# Reading a nanobody interface, one change at a time

The binder, a nanobody, covers a sheet of target strands flanked by a short helical stretch and a loop. Oily and aromatic side chains fill much of this surface, with acidic groups and an arginine among them. The target is a phage ABA sandwich domain-containing protein from Bacteroidota, and the sequence here may be one domain of it.

Every structure and outcome below is computed; nobody has measured whether any of these designs binds.

Target sequence: MTKEERLKLSREPIIWTGDLLDDCTAEWAGLMLRAEWMDEEYWWWAVYDMVNNEETVDSSNEYESIFIGAAAARAKAESVAGAYLAKILTT

Starting binder sequence: QVQLQESGGGLVQPGGSLRLSCAASGTIVNLGYMGWYRQAPGKERELVASIFKRGITRYAESVEGRFTISRDNVKNTLYLQMNSLKPEDTAMYYCRDPEHRSWGQGTQVTVSS

In silico complex, binder last:
């Protein structure tokens, strides 16, 4: 997937699939975004670059802070994905 | 891919102890957040204990003070030390790695006199 193709896809909305209350995924502009329920109101999240050898862009694994809420975890993953893609497309 | 394999379950008397193991194998062995879950017949699966990448641990209230989660990063193995076992702890126990979407097949723990 080329940078031009990623730019075109990045203009599409991020669509989450799976179980929004347990384990859900979004594929967006060659990225994979994930959010998974851990316990109580705490959620694990991650962003991977599937074009770049499935490299981890960022995830909850790098923090010991906890995201409270399904929507908050998805929003964090989306923010990380957008910032990462913008960085890649300008280099 | 990461594969998980639980072991160490069995039949014990109330007040007894067991140590569960979850061996992780595959292409990537740098482990992040992982957890132990349990499910008794007719009940929902519940998170029992979890460990974060940097070693912070969390426990369900029902097991705090009795169970200890730990990890050996050389062997890539997650452990659950279960002490002072009660009949209520009877369940199938599973380990989970959300990053790799991996579940084991489970190991049965049965606490009865």
């Amino acid at each position: 997937m080329t940078k031009e193709e990623r730019l075109k896809l990045s203009r599409e909305p991020i669509i989450w699939t799976g179980d929004l209350l347990d384990d859900c995924t979004a594929e967006w502009a060659g990225l994979m975004l994930r959010a998974e329920w851990m316990d109580e109101e705490y959620w694990w999240w991650a962003v991977y670059d599937m074009v770049n050898n499935e490299e981890t862009v960022d995830s909850s694994n790098e923090y010991e802070s906890i995201f409270i809420g399904a929507a908050a975890a998805r929003a964090k993953a989306e923010s990380v994905a957008g910032a990462y893609l913008a960085k890649i497309l300008t280099t | 891919q990461v594969q998980l394999q639980e072991s160490g379950g069995g039949l014990v008397q109330p007040g007894g102890s067991l140590r569960l193991s979850c061996a992780a194998s595959g292409t990537i062995v740098n482990l992040g957040y992982m957890g132990w879950y349990r499910q008794a017949p007719g009940k929902e699966r519940e998170l029992v204990a979890s460990i974060f990448k940097r070693g912070i641990t969390r426990y369900a209230e029902s097991v705090e003070g009795r169970f200890t989660i730990s990890r050996d990063n050389v062997k890539n193995t997650l452990y659950l030390q279960m002490n002072s076992l009660k009949p209520e702890d009877t369940a199938m126990y599973y380990c989970r790695d959300p990053e790799h979407r991996s579940w084991g097949q489970g190991t049965q723990v049965t606490v009865s006199s």

Residue numbers simply count along each chain as shown, rather than following an antibody scheme.

In the starting model, binder Tyr33 in CDR1 rests on target Met38 and makes a backbone hydrogen bond to Asn61. In CDR2, binder Lys53 forms a salt bridge with target Glu62, while Arg54 and Ile56 lie against Glu64. In CDR3, binder Pro98 and Glu99 meet target Trp44, and Arg96 and Arg101 pair with the acids Glu36 and Asp23. The framework adds binder Tyr37 and Leu47, at target Met38 and Asp39.

Each trial makes two changes to the running best, so a result belongs to the pair unless something separates them.

## Trial 1: K53N and E99N

How does binding fare when Lys53 in CDR2 and Glu99 in CDR3 both become asparagine?

Prediction: impaired binding. The starting design remains the running best.

Binder Lys53 had touched target Asn61 and paired with Glu62; binder Glu99 had rested on Trp44 and hydrogen-bonded to Asn61. The variant's placement is too uncertain to read new contacts. A likely factor is charge: neutral asparagine cannot keep the salt bridge to Glu62.

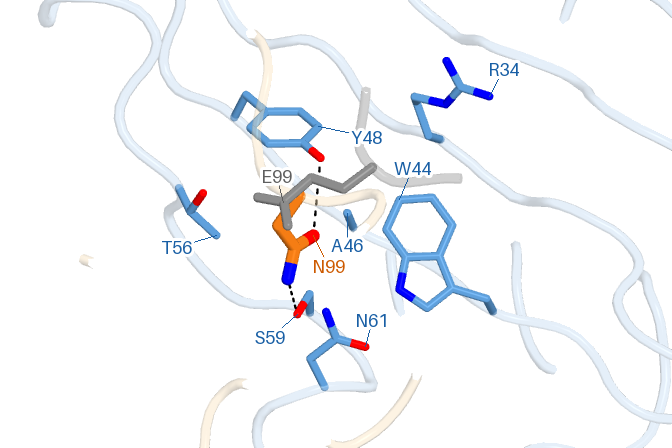
E99N in close-up, with the old side chain gray, the new one orange, and target Arg34, Trp44, Ala46, Tyr48, Thr56, Ser59 and Asn61 blue. Each close-up shows one of several predicted models, with close polar atoms joined by dashes; the discussion ignores those that don't recur across predictions.

## Trial 2: I56S and P98V

What do I56S in CDR2 and P98V in CDR3 do to the binder's hold on the target?

Prediction: binding becomes stronger. Both changes carry forward into a new running best.

Binder Ile56 only rested on target Glu64; Ser56 still does, and adds a backbone hydrogen bond to it. Val98 keeps Pro98's backbone hydrogen bond to Arg34 and its contact with Trp44, and also reaches Glu36. Nearby, binder Arg96 gains a hydrogen bond to the backbone of target Trp37. Small, polar serine plausibly suits the charged Glu64 better than oily isoleucine, though the pair shares the credit.

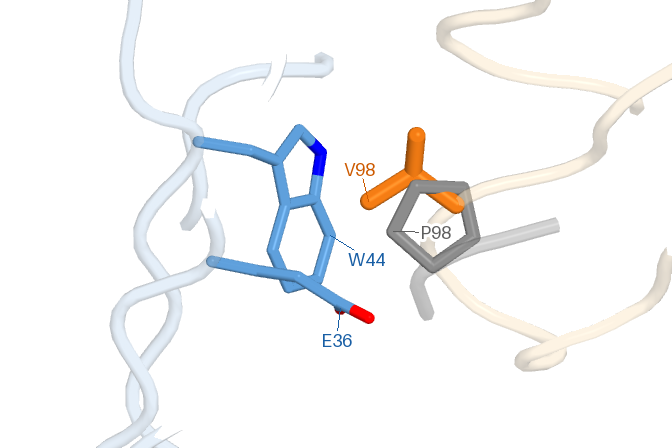
P98V in close-up beside target Glu36 and Trp44.

## Trial 3: F52L and V98I

Would trimming Phe52 to leucine in CDR2, while extending Val98 to isoleucine in CDR3, be a gain or a loss?

Prediction: a loss, and a large one. The running best stands.

Binder Phe52 had lain against target Glu64, and Val98 had touched Glu36 and Trp44 while hydrogen-bonding to Arg34 through its backbone. The model gives no dependable position for the variant. Both replacements stay oily, so the contacts alone do not explain so large a drop. The loss of phenylalanine's aromatic ring is one possible contributor.

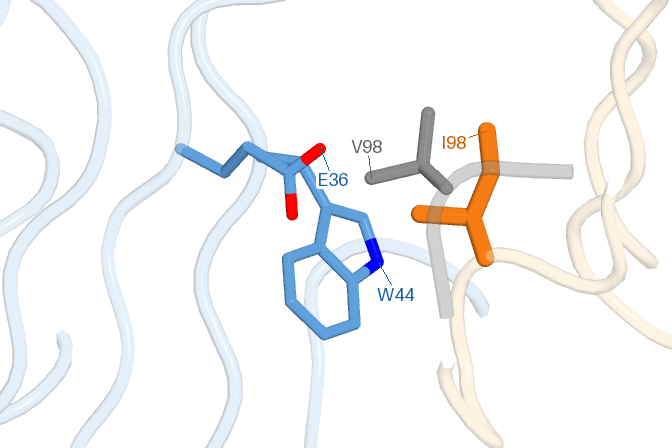
V98I in close-up beside target Glu36 and Trp44.

## Trial 4: G55E and S56D

How does binding change when neighbouring CDR2 residues Gly55 and Ser56 both become acidic?

Prediction: severely impaired binding. Neither change is kept.

Binder Gly55 had only a marginal contact with target Glu64, while Ser56 rested on that residue and hydrogen-bonded to it through its backbone. No reliable arrangement emerges for the variant. The probable problem is like charge: two new acids arrive beside an acidic target residue.

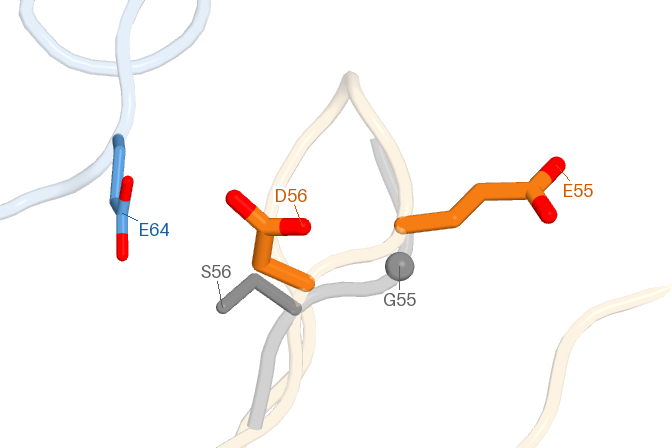
S56D and G55E in close-up beside target Glu64.

## Trial 5: Y33I and R54L

What follows from replacing Tyr33 in CDR1 with isoleucine and Arg54 in CDR2 with leucine?

Prediction: binding becomes much stronger. This pair joins the running best.

Binder Tyr33 had touched target Met38 and Trp44. Ile33 stays on Trp44, adds Ser60 and Asn61, and keeps the backbone hydrogen bond to Asn61. Arg54's side chain had hydrogen-bonded to the backbone of Glu62; Leu54 instead rests on Glu64 and bonds to it through its own backbone. Binder Phe52 also gains Ser65, and Val98 gains Met38 but loses its backbone bond to Arg34. Oily isoleucine may suit the face of Trp44, but nothing here separates its effect from that of Leu54.

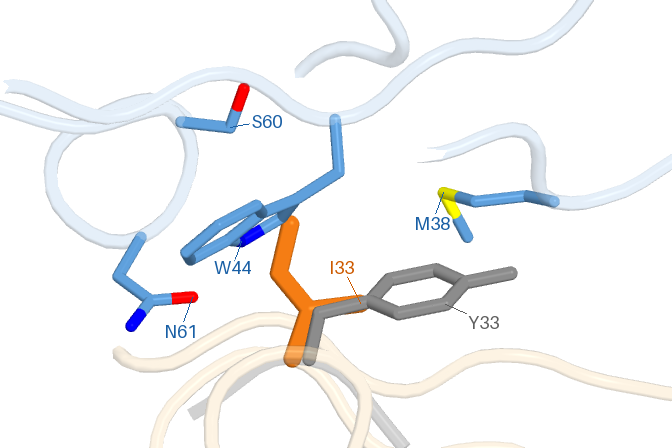
Y33I in close-up beside target Met38, Trp44, Ser60 and Asn61.

## Trial 6: K53N and S56G

With the new CDR2 in place, would K53N and S56G be a gain or a loss?

Prediction: a heavy loss. The running best does not move.

Binder Asn53 still touches target Asn61, but the salt bridge to Glu62 is gone. Ser56 had hydrogen-bonded to Glu64 and rested on it; Gly56 makes only slight contact there. The inference is simple: asparagine has no charge to offer Glu62, and glycine has no side chain to offer Glu64.

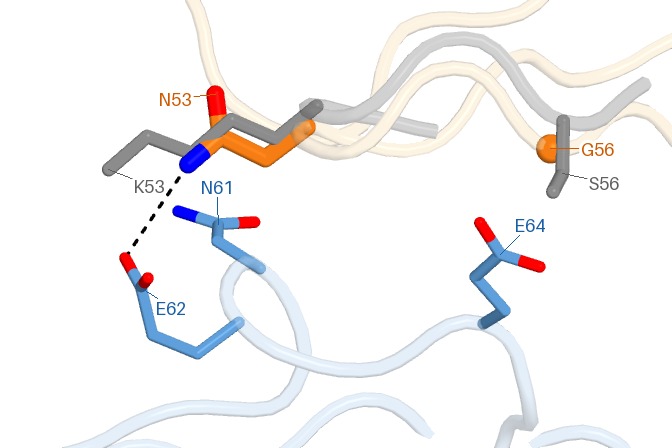
K53N and S56G in close-up beside target Asn61, Glu62 and Glu64.

## Trial 7: G32A and F52Y

What is the outcome of adding a methyl group at Gly32 in CDR1 and a hydroxyl at Phe52 in CDR2?

Prediction: strongly impaired binding. Both changes are dropped.

Binder Ala32 gains a fuller contact with target Asn61, which Gly32 had only grazed. Tyr52, however, keeps just Ile66 of Phe52's three partners, losing Glu64 and Ser65. Binder Ile33 and Leu47 also lose their backbone hydrogen bonds to Asn61 and Asp39. Tyrosine's extra polar group may sit poorly where phenylalanine fitted, but the alanine could equally be to blame.

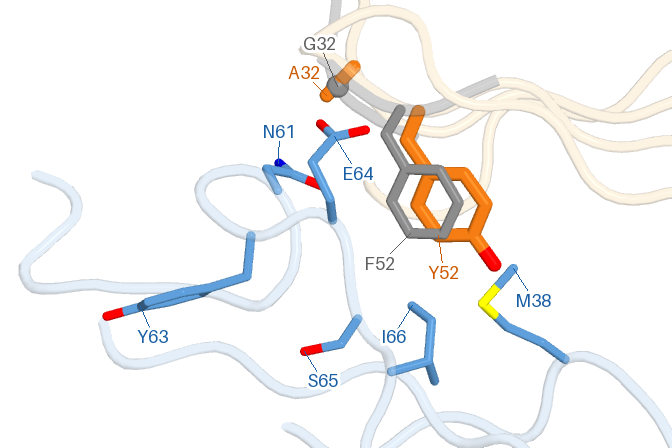
F52Y and G32A in close-up beside target Met38, Asn61, Tyr63, Glu64, Ser65 and Ile66.

## Trial 8: I33L and L54G

What consequence do I33L in CDR1 and L54G in CDR2 have for binding?

Prediction: binding becomes much weaker. The running best holds.

Binder Leu33 keeps target Trp44 and the backbone hydrogen bond to Asn61, and touches Met38, but no longer rests on Ser60 or Asn61. Gly54 loses Leu54's backbone hydrogen bond and leaves only a faint contact with Glu64. Since leucine is as oily as isoleucine, the missing side chain at position 54 looks the likelier weakness, though this trial cannot prove it.

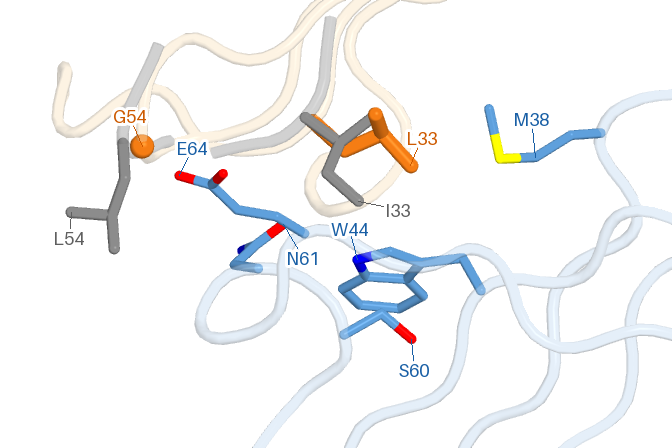
I33L and L54G in close-up beside target Met38, Trp44, Ser60, Asn61 and Glu64.

## Trial 9: L54R and E99L

Would restoring arginine at CDR2 position 54, while turning CDR3's Glu99 into leucine, help or hurt?

Prediction: it hurts, by a wide margin. Neither change is adopted.

Binder Arg54 recovers its side-chain hydrogen bond to the backbone of target Glu62 and touches Tyr63, but gives up Glu64. Leu99 still meets Trp44 and gains contact with Tyr48, including a backbone hydrogen bond. It loses Glu99's side-chain hydrogen bonds to Tyr48 and Asn61, and its backbone bond to Arg34. Leucine's side chain cannot hydrogen-bond, which probably matters here.

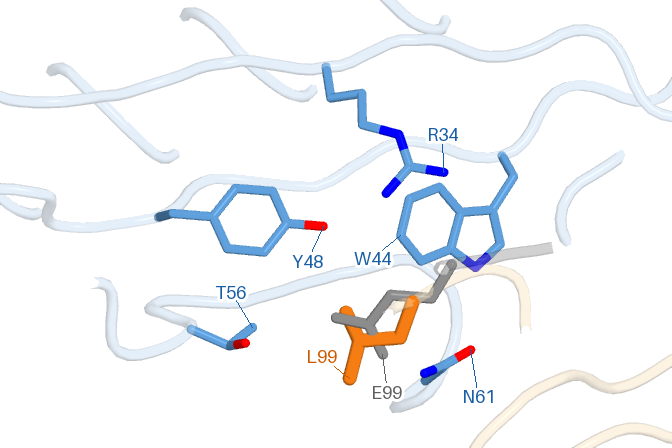
E99L in close-up beside target Arg34, Trp44, Tyr48, Thr56 and Asn61.

## Trial 10: G55P and S56E

How does binding respond to proline at Gly55 and glutamate at Ser56, both in CDR2?

Prediction: greatly impaired binding. The running best is untouched.

Binder Gly55 had brushed target Glu64, and Ser56 had hydrogen-bonded to it. The variant cannot be placed with confidence, so its contacts are unknown. Glutamate beside Glu64 again sets like charges together, a plausible cause, although rigid proline may also disturb the loop.

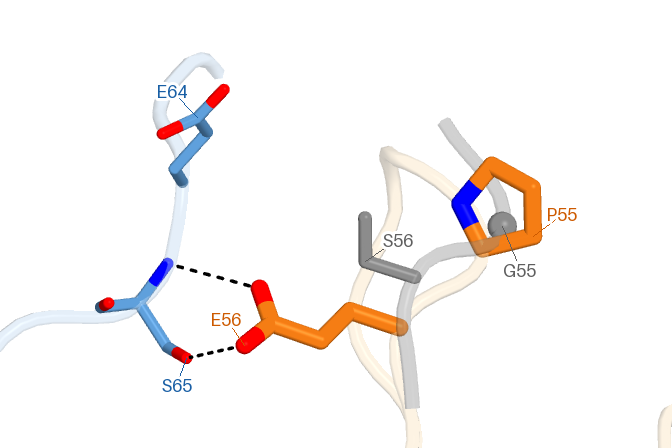
S56E and G55P in close-up beside target Glu64 and Ser65.

## Trial 11: I33P and L54G

What happens to binding with proline at CDR1 position 33 and glycine at CDR2 position 54?

Prediction: binding becomes far weaker. Both changes are set aside.

Binder Pro33 touches target Met38 and Trp44 but loses Ile33's contacts with Ser60 and Asn61, along with the backbone hydrogen bond to Asn61. Gly54 has no lasting contact with the target. Phe52 shifts too, trading Glu64 and Ile66 for Met38 and Tyr42. Glycine's lack of a side chain probably costs the loop its grip, with proline's stiffness a possible second burden.

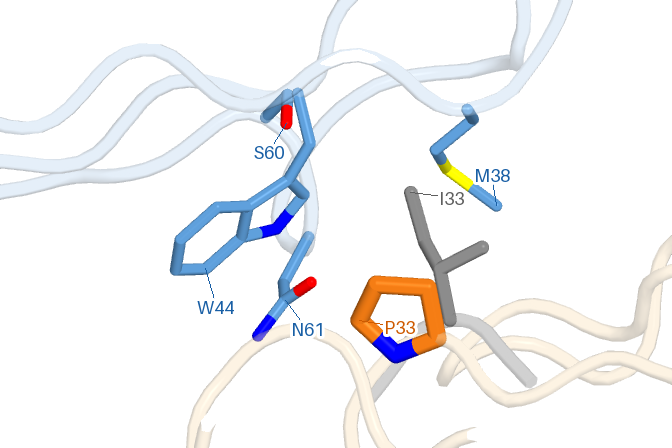
I33P in close-up beside target Met38, Trp44, Ser60 and Asn61.

## Trial 12: I33Y and S56G

Would bringing tyrosine back at CDR1 position 33, with glycine at CDR2 position 56, be a gain or a loss?

Prediction: a loss, again large. The running best keeps Ile33 and Ser56.

Binder Tyr33 holds its backbone hydrogen bond to target Asn61 but now rests on Met38 alone, away from Trp44 and Ser60. Gly56 bonds to Glu64 through its backbone, without serine's side-chain hydrogen bond. Elsewhere, binder Phe52 loses Ser65 and Val98 loses Met38. Glycine's missing hydroxyl is a reasonable suspect, but the tyrosine may share the blame.

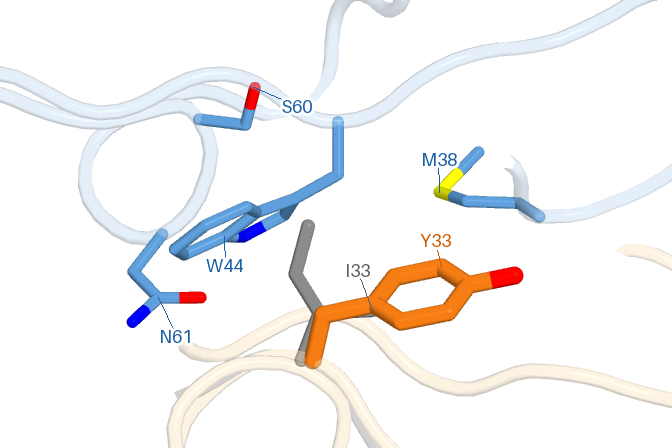
I33Y in close-up beside target Met38, Trp44, Ser60 and Asn61.

## Trial 13: F52R and R101N

What is the effect of placing arginine at Phe52 in CDR2 and removing it from position 101 in CDR3?

Prediction: badly impaired binding. The running best carries on as before.

Binder Phe52 had rested on target Glu64, Ser65 and Ile66, while Arg101 formed salt bridges with Asp23 and Glu36. The variant settles into no trustworthy position. Neutral asparagine cannot replace those salt bridges, which offers a likely reason; the part played by Arg52 stays unclear.

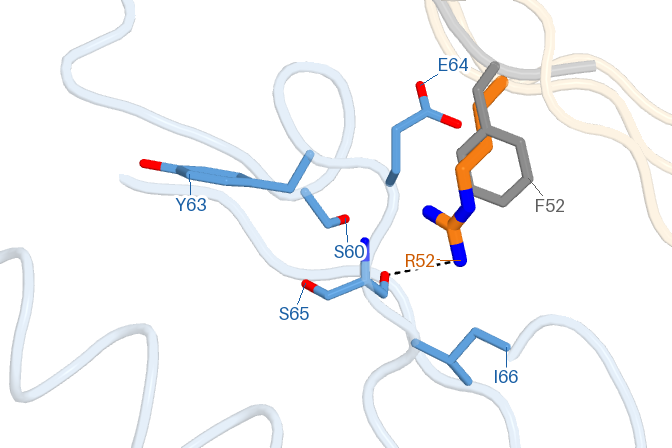
F52R in close-up beside target Ser60, Tyr63, Glu64, Ser65 and Ile66.

## Trial 14: S50T and K53R

What do two conservative CDR2 changes, S50T and K53R, do for binding?

Prediction: binding becomes stronger. Both enter the running best.

Binder Ser50 had barely met target Met38; Thr50 does little more, adding a light touch on Ile66. Arg53 keeps Lys53's salt bridge with Glu62, and its side chain now hydrogen-bonds to the backbone of Asn61. Arginine retains the positive charge and has more hydrogen-bonding capacity, the likelier source of the gain, though threonine is not ruled out.

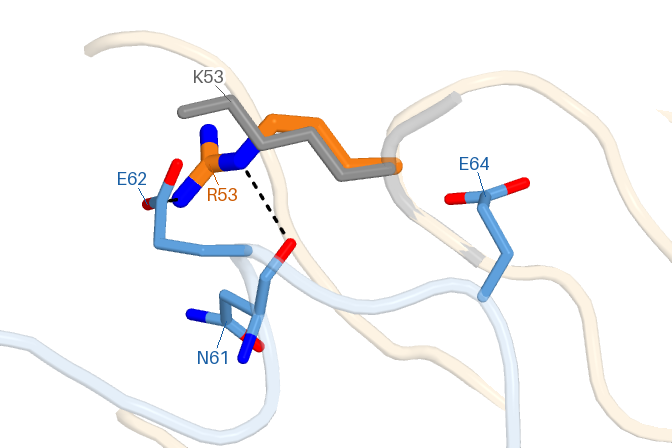
K53R in close-up beside target Asn61, Glu62 and Glu64.

## Trial 15: L54G and R58F

Would glycine at position 54 and phenylalanine at position 58, both in CDR2, be a gain or a loss?

Prediction: a marked loss. Neither change survives.

Binder Leu54 had rested on target Glu64 with a backbone hydrogen bond, and Arg58 had hydrogen-bonded to Tyr42 while covering it and Ile66. The variant's own position is unresolved. Phenylalanine could still offer an oily surface, but its side chain cannot replace arginine's hydrogen bond, and glycine removes leucine's side chain altogether.

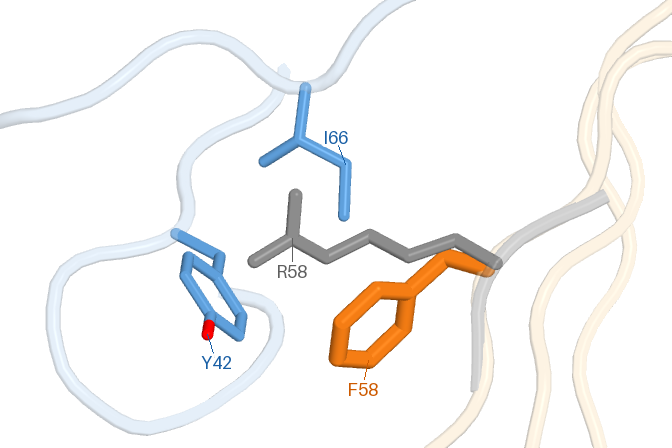
R58F, laid onto the earlier design's pose, beside target Tyr42 and Ile66.

## Trial 16: F52G and E99M

How does binding fare with glycine at CDR2 position 52 and methionine at CDR3 position 99?

Prediction: profoundly impaired binding. The running best is retained.

Binder Phe52 had covered target Glu64, Ser65 and Ile66; Glu99 had rested on Trp44 and hydrogen-bonded to Tyr48 and Asn61. No dependable contacts can be read for the replacements. Glycine offers no ring, and methionine lacks glutamate's charge and strong hydrogen-bonding ability, so both sites plausibly suffer.

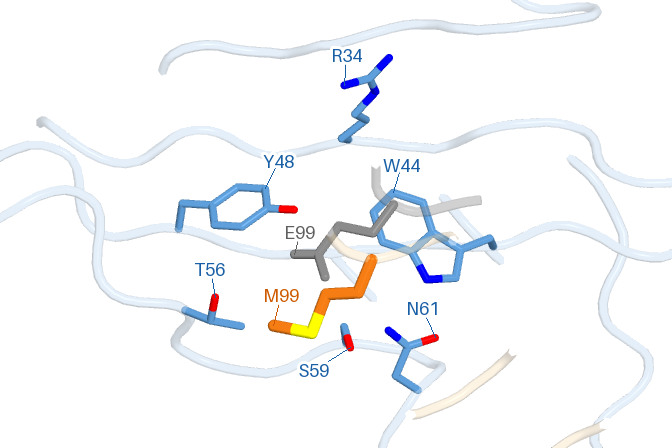
E99M in close-up beside target Arg34, Trp44, Tyr48, Thr56, Ser59 and Asn61.

## The final design

The overall best is the design reached in trial 14. It carries Y33I, S50T, K53R, R54L, I56S and P98V, and is predicted to bind far better than the start.

Final binder sequence: QVQLQESGGGLVQPGGSLRLSCAASGTIVNLGIMGWYRQAPGKERELVATIFRLGSTRYAESVEGRFTISRDNVKNTLYLQMNSLKPEDTAMYYCRDVEHRSWGQGTQVTVSS

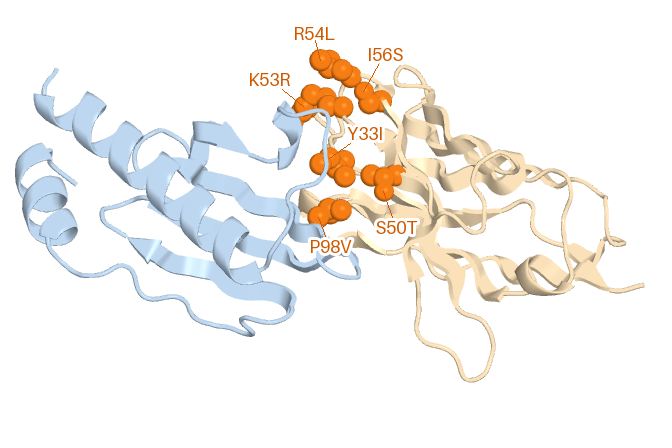
The whole final complex, with the target pale blue, the binder pale orange, and the side chains that differ from the start shown as orange spheres.

## What this target wants from a binder

The predictions favor a CDR2 that matches the helical edge and its loop piece by piece. Position 53 wants a positive charge facing target Glu62: arginine is in the best design, and both trials with asparagine fare worse. Position 56 wants small, polar serine beside Glu64. Acids there, and glycine too, appear only in losing pairs. Position 54 favors leucine, and glycine loses in all three of its trials. Phe52 is best left alone, since leucine, tyrosine, arginine and glycine all sit in losing pairs.

In CDR1, isoleucine at position 33 is favored against target Trp44 and Asn61. Leucine, proline and a return to tyrosine all do worse, though always with a second change alongside. In CDR3, valine at 98 suits Met38 and Trp44, while Glu99 serves as both a contact for Trp44 and a hydrogen-bonding partner for Tyr48 and Asn61; asparagine, leucine and methionine all fall short there. Arg101 faces the acids Asp23 and Glu36, and its one replacement loses. Arg96, which pairs with Glu36, is never tested.

The main things to avoid are new acids near Glu64, glycine where CDR2 side chains meet the target, and the loss of arginines that face acids. Because every trial pairs two changes, these remain well-supported leanings rather than isolated effects.